# Designing a nanobody against an RpiR-type HTH protein

The target is an HTH rpiR-type domain-containing protein from Lachnospiraceae. Its site is a mostly helical surface mixing charged, polar and hydrophobic side chains.

Target sequence: MLLEKLQEHKNFTAHEKDVAEYILSHLDQISELSAGELAKASYTSKATVVRLSQKLGLNGFQDLKITLTAEINQKSGSINCLQTSR

Starting nanobody, 123 residues: QVQLQESGGGLVQPGGSLRLSCAASGDISNALNMGWYRQAPGHQRELVAVKPSSGNTKYTESVKGRFTISRDNARKMVYLQMNSLKPEDTAVYYCNALILGPSGGGRRLHEYWGQGTQVTVSS

Predicted complex (target, then binder):
Amino acid sequence: MLLEKLQEHKNFTAHEKDVAEYILSHLDQISELSAGELAKASYTSKATVVRLSQKLGLNGFQDLKITLTAEINQKSGSINCLQTSR
Amino acid sequence: QVQLQESGGGLVQPGGSLRLSCAASGDISNALNMGWYRQAPGHQRELVAVKPSSGNTKYTESVKGRFTISRDNARKMVYLQMNSLKPEDTAVYYCNALILGPSGGGRRLHEYWGQGTQVTVSS
Repeated sequence: MLLEKLQEHKNFTAHEKDVAEYILSHLDQISELSAGELAKASYTSKATVVRLSQKLGLNGFQDLKITLTAEINQKSGSINCLQTSR
Repeated sequence: QVQLQESGGGLVQPGGSLRLSCAASGDISNALNMGWYRQAPGHQRELVAVKPSSGNTKYTESVKGRFTISRDNARKMVYLQMNSLKPEDTAVYYCNALILGPSGGGRRLHEYWGQGTQVTVSS
């Protein structure tokens, strides 16, 4: 699962670990950030964000956000009222 | 729009302490990061400490164990406690905020800076 891979940091560089930790601590906000904005907020580079996404087997940061959001929704029932109104 | 105002800088001897304060004019409870940067003459501005809205506080290596950032969203304040000050800590210190805002045609990450406060560590 993507959340587990982000927590494990397997074969991550130090900067990739920083991005992963930032994502995990801001799960409710990550979908609102571009790769460049995530890089700025985590004090890394856009290249680092792209490399992390590739190491996770994903097609860029947008794919990471979609996949992560789907996994979070699968794990949580208590936040679904806003999502089910659409 | 958020405005940031630093205070608490000054002249201190090596080994001394200072506490910097940053007052915000707006709500900072939704700020992704609140932080402190510093810039010595002839050098690039560098990150000193950052307090994210959630997750771990981060410090640049040279200040770990000596500096402590704290954040009081209710009072709209950010603090930097600086202990065991060294001459190399001499710089202008800037408060910084990263905030998601509803500007333009979508949400954008906005960066706000204070005007800076001088810290001088000299015998």

All structures and binding effects here are computed, not measured. Numbering runs sequentially along each chain, and residues belong to the binder unless called the target's. Each mutant is made from, and compared with, the working design, the best so far.

1. Is the N33->R + K58->R + L98->V mutant better, worse or the same for binding? Far worse, by prediction. Originally N33 hydrogen-bonds to the target's Y43 and A41 backbone, K58 forms a salt bridge with target D18, and L98 rests against target K40. The mutant cannot be placed reliably, and no single swap can be blamed.

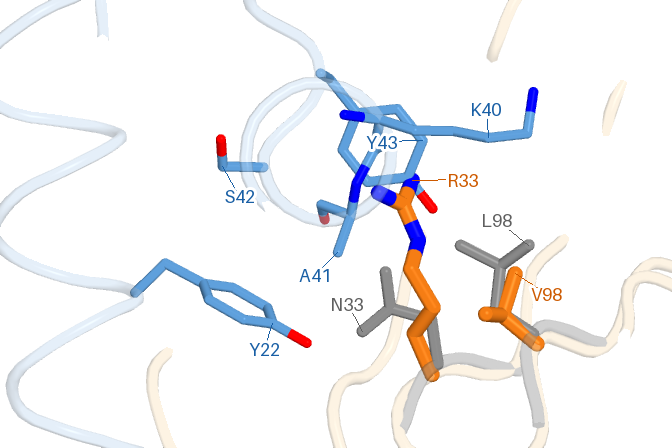
N33->R + L98->V overlaid on the earlier pose near target Y22, K40, A41 and Y43, with old side chains gray, new ones orange and target residues blue. Dashes in these pictures mark polar contacts in a single prediction; the text follows the consensus of the predictions, so the two can differ.

2. A quick check on L109->K + E111->G: gain, loss or wash? A large predicted loss. In CDR3, L109 lies against target E37 and bonds to it through the backbone, while E111 pairs with target K40. No dependable pose remains, and losing either interaction could be responsible.

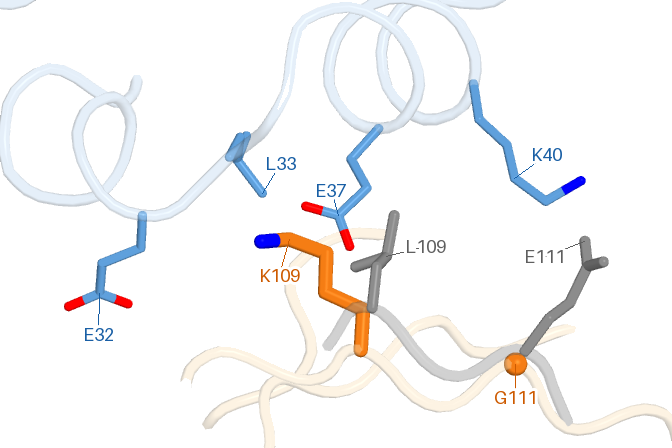
L109->K + E111->G overlaid on the earlier pose near target E37 and K40.

3. Does K58->V help or hurt? It hurts predicted binding badly, leaving the pose uncertain. Short, uncharged valine cannot replace this CDR2 lysine's salt bridge to target D18, which suggests that the pair anchors the binder.

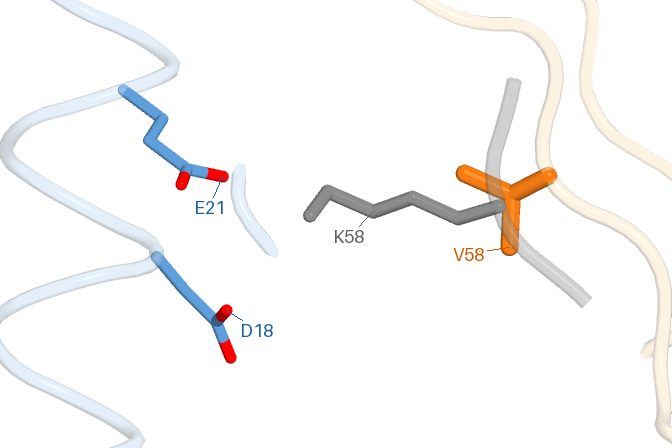
K58->V beside target D18 and E21.

4. Would P52->M + R108->N be a gain or a loss? A large computed gain, making this the working design. In CDR2, P52 has no lasting contact, whereas methionine nestles against the target's Y22, H26 and Y43, though S54 loses its hydrogen bond to the backbone of target S25. Position 108 in CDR3 only grazes the target either way. Flexible, hydrophobic methionine suits aromatic rings and is the likelier cause, but neither swap is tested alone.

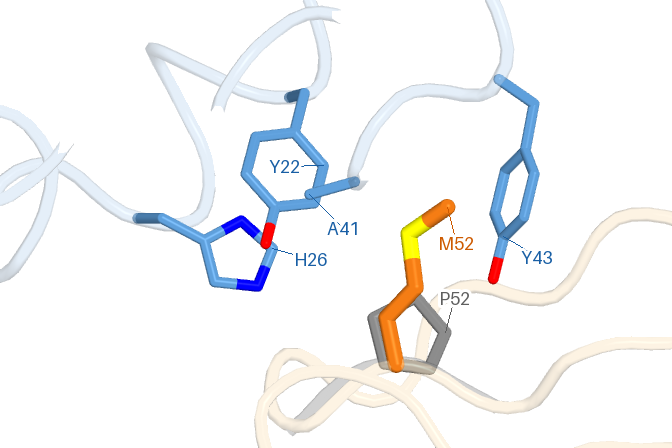
P52->M beside target Y22, H26 and Y43.

5. After S53->M, does the binder attach better than before? Yes, it is predicted to, and the swap is kept. This CDR2 position trades a hydrogen bond with target H26 for packing against target Q29. Elsewhere, N33 gains a hydrogen bond to target Y22, L109 reaches target L33, and L100 shifts from the target's E32 to its Q29, so the benefit may be distributed.

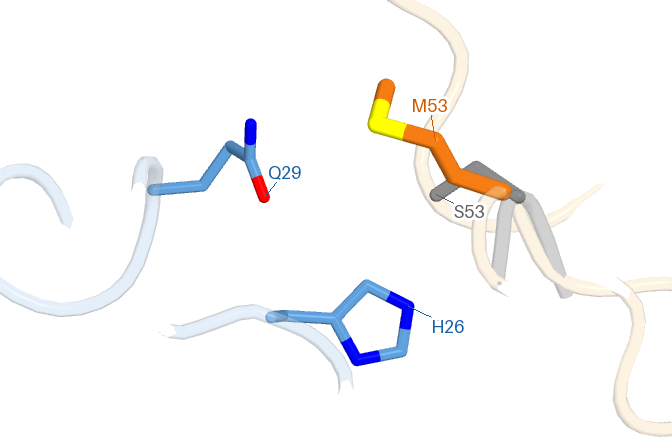
S53->M beside target H26 and Q29.

6. How does G101->E change affinity? It probably leaves predicted affinity unchanged, so the working design stands. Neither residue at this CDR3 position steadily touches the target, which presumably leaves the new charge without a partner.

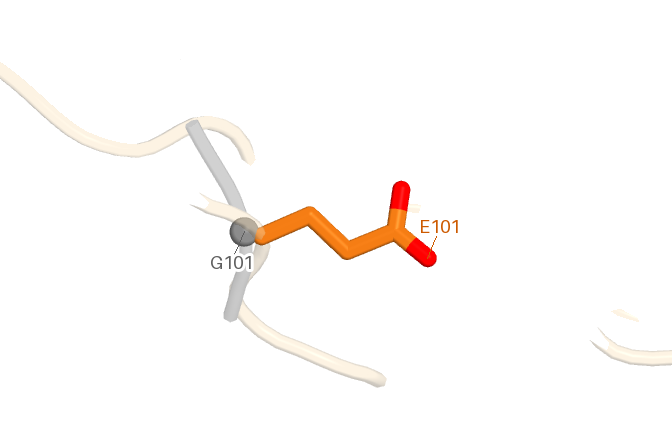
G101->E, with no target residue close enough to draw.

7. Is N30->G + N56->L + G101->E better, worse or the same for binding? Better in the model, and all three swaps carry forward. In CDR2, leucine replaces a hydrogen bond to target S25 with packing against it. L100 regains target E32, while L109 leaves target L33. Positions 30, in CDR1, and 101 make no lasting contact, so L56 is a plausible contributor, although changes in loop shape could also matter.

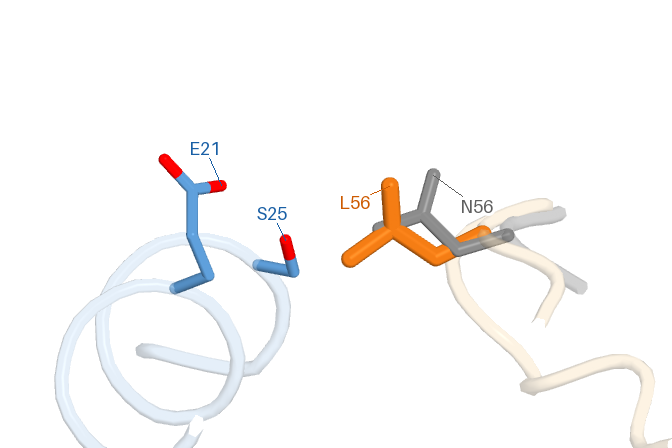
N56->L beside target E21 and S25.

8. Is H110->F a gain, a loss or a wash? A predicted wash, and it is not kept. Neither ring at this CDR3 position engages the target steadily, so the added hydrophobicity apparently goes unused.

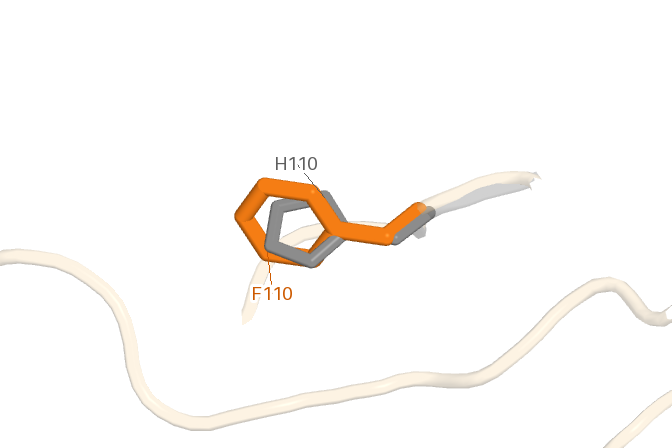
H110->F, with no target residue close enough to draw.

9. Does L56->Y help or hurt? It hurts modelled binding. Leucine sits against target S25, but tyrosine finds no stable contact, perhaps because its larger, rigid ring fits poorly against the helix.

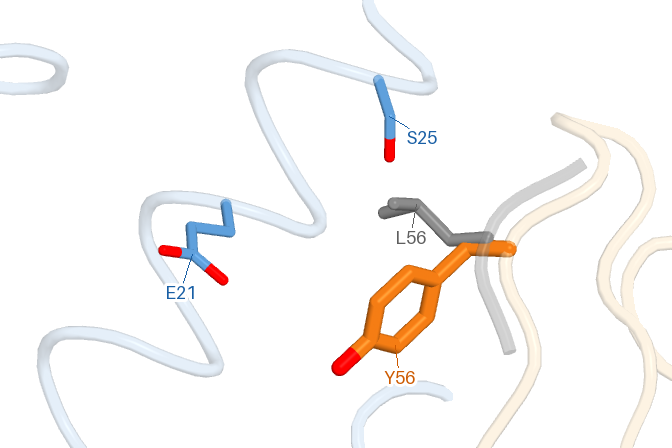
L56->Y beside target E21 and S25.

10. Would L98->A + L109->Y be a gain or a loss? A large predicted loss. In CDR3, small alanine gives up L98's packing against the target's K40 and A41. Y109 touches the target's L33 and E37 but lacks the backbone hydrogen bond. L32 also parts from target L33, and E111 loses its packing and salt bridge with target K40. Either swap could contribute.

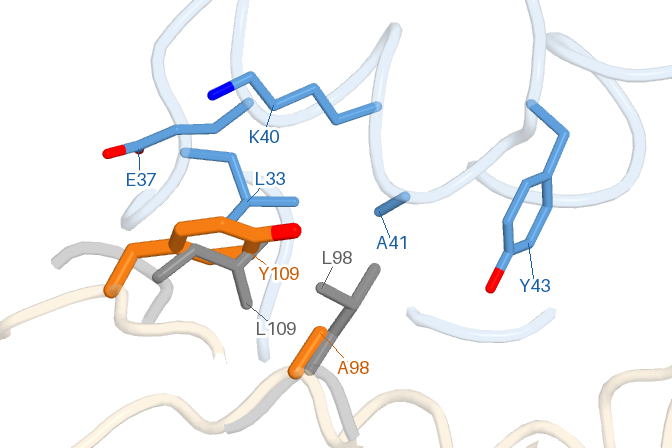
L98->A + L109->Y near target L33, E37, K40 and A41.

11. After N33->Y + M53->D, does the binder attach better? No, it is expected to attach far less well, with no reliable pose. M53 by now only brushes the target's H26 and Q29, whereas N33 hydrogen-bonds to the target's A41 and Y43. Tyrosine may disrupt those bonds, though aspartate's charge could hurt too.

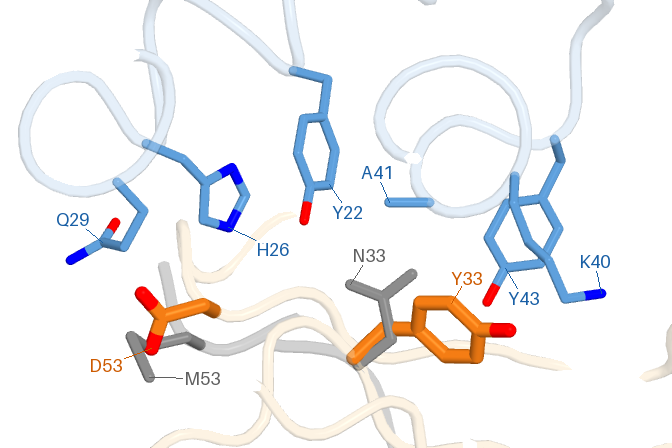
N33->Y + M53->D overlaid on the earlier pose near target H26, Q29, A41 and Y43.

12. How does L109->K change affinity? It probably lowers it sharply, by prediction. Despite their opposite charges, lysine does not pair with target E37, and leucine's packing and backbone bond there disappear. L32 loses target L33, and R107 loses its packing and salt bridge with target E32. Leucine may help seat the surrounding loop.

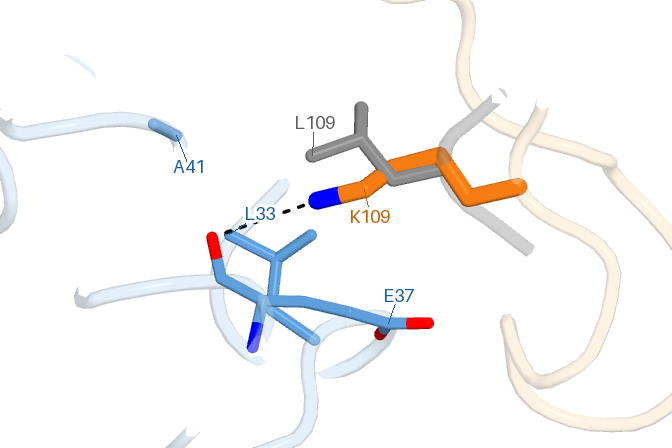
L109->K beside target L33, E37 and A41.

13. Is N33->R better, worse or the same for binding? Far worse in the computation, with no trustworthy placement. Compact asparagine in CDR1 bonds to both the target's A41 backbone and its Y43. Arginine can also donate hydrogen bonds, but is probably too long for that geometry.

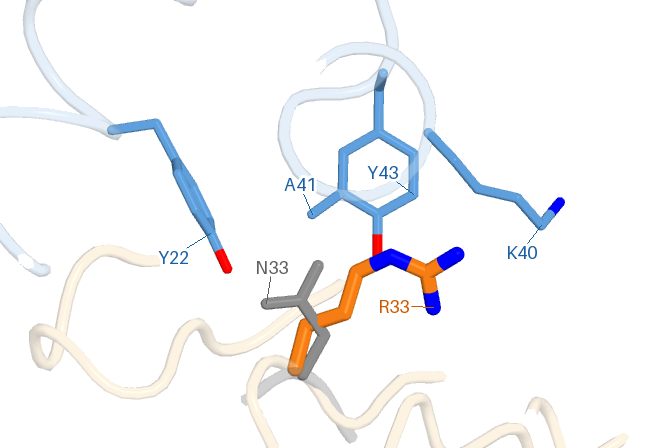
N33->R overlaid on the earlier pose near target Y22, K40, A41 and Y43.

14. What about N33->F + L100->Y + R107->M: gain, loss or wash? A heavy predicted loss, with the pose unresolved. Phenylalanine cannot make asparagine's side-chain hydrogen bonds, and methionine cannot form R107's salt bridge with target E32. Tyrosine adds bulk where L100 meets the target's Q29 and E32. These effects cannot be separated.

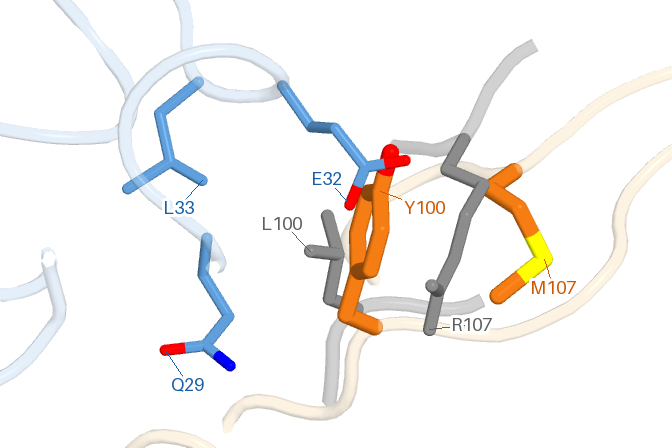
L100->Y + R107->M overlaid on the earlier pose near target Q29, E32 and L33.

15. Does M52->F + M53->S + S54->K help or hurt? It greatly hurts computed binding. Yet F52 still meets the target's Y22, H26 and Y43, and S53 hydrogen-bonds to target H26. K54 leaves target H26, keeps target S25 and gains a salt bridge with target D28. The contacts do not explain so large a drop.

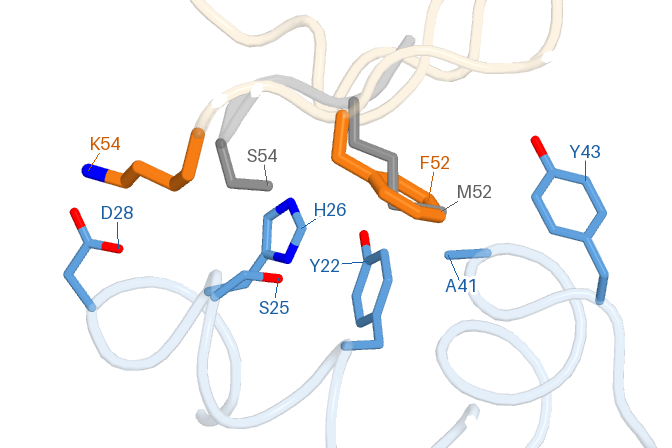
M52->F + S54->K near target Y22, S25, H26, D28 and Y43.

16. Would L109->Y alone be a gain or a loss? A large modelled loss, even with L98 intact. Tyrosine lies against the target's L33 and E37, but the backbone hydrogen bond goes, as does the packing of L32 against target L33 and E111 against target K40. The ring may push CDR3 out of position.

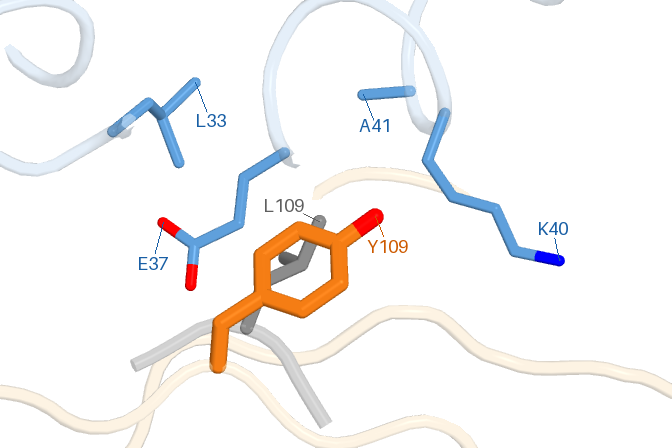
L109->Y beside target L33, E37 and K40.

17. After S54->R, does the binder attach better? No, about as before by prediction, so serine stays. Arginine keeps contact with target S25. It and M52 lose target H26, while L32 and M53 pick that residue up and M53 also settles against target Q29. These shifts may cancel.

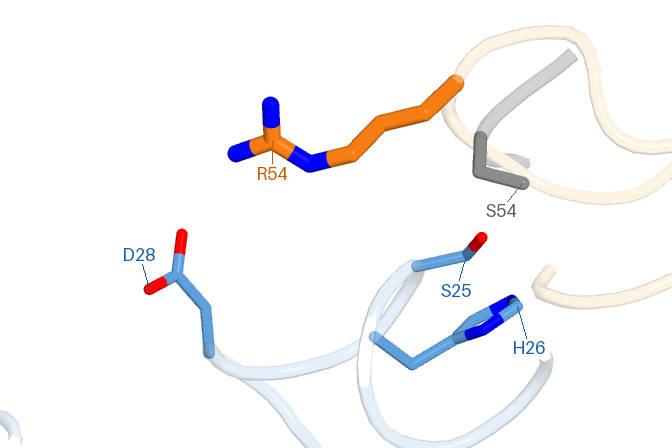
S54->R beside target S25, H26 and D28.

18. How does L32->T + L109->M change affinity? It probably leaves computed affinity unchanged, and neither swap is kept. In CDR1, threonine trades packing against the target's Q29 and L33 for hydrogen bonds to its Y22 and Q29. M109 retains the packing and backbone bond with target E37 and reaches target A41, suggesting that a flexible hydrophobic chain fits. L100 and E111 lose packing against the target's E32 and K40, respectively.

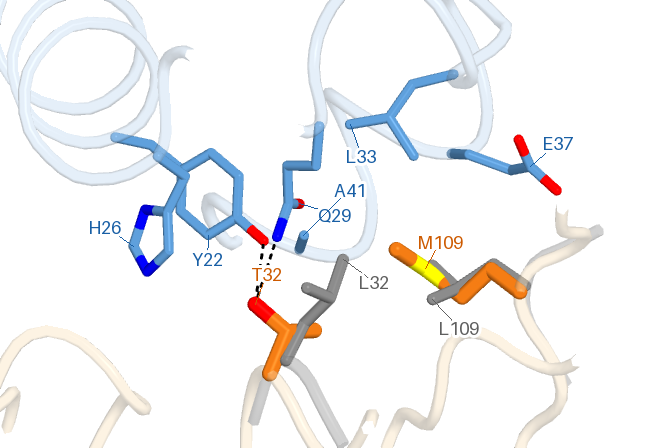
L32->T + L109->M near target Y22, Q29, L33, E37 and A41.

The best design overall is mutant 7, predicted to bind far better than the start, with a confidently modelled interface. It carries N30->G + P52->M + S53->M + N56->L + G101->E + R108->N.

Final sequence: QVQLQESGGGLVQPGGSLRLSCAASGDISGALNMGWYRQAPGHQRELVAVKMMSGLTKYTESVKGRFTISRDNARKMVYLQMNSLKPEDTAVYYCNALILEPSGGGRNLHEYWGQGTQVTVSS

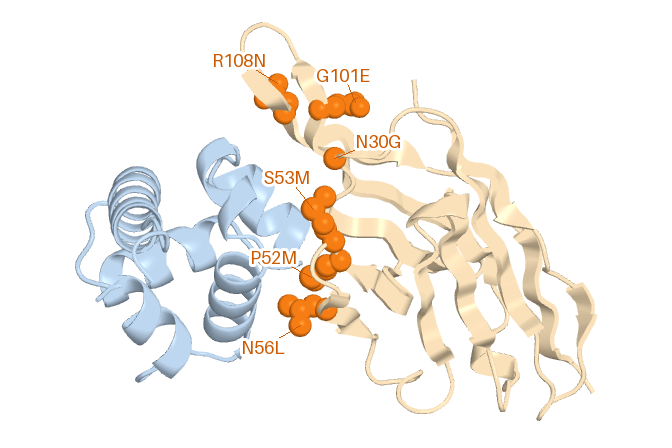
The final complex, with the target pale blue, the binder pale orange and side chains that differ from the start as orange spheres.

For this target, the predictions favor polar anchors surrounded by moderately sized hydrophobic side chains. The clearest anchors are compact N33, bonding to the target's A41 and Y43, and positive K58, pairing with target D18. Position 109 favors leucine, or possibly methionine, preserving the backbone bond to target E37. L98, L100 and the salt bridges from R107 and E111 cover the target's E32 and K40, though none is tested alone.

In CDR2, the predictions favor methionine at 53 and leucine over tyrosine at 56, and probably methionine at 52 against the target's aromatic cluster. They disfavor bulky residues at 33, valine at 58, and lysine or tyrosine at 109, while lone swaps at the noncontacting positions 101 and 110 bring no predicted benefit.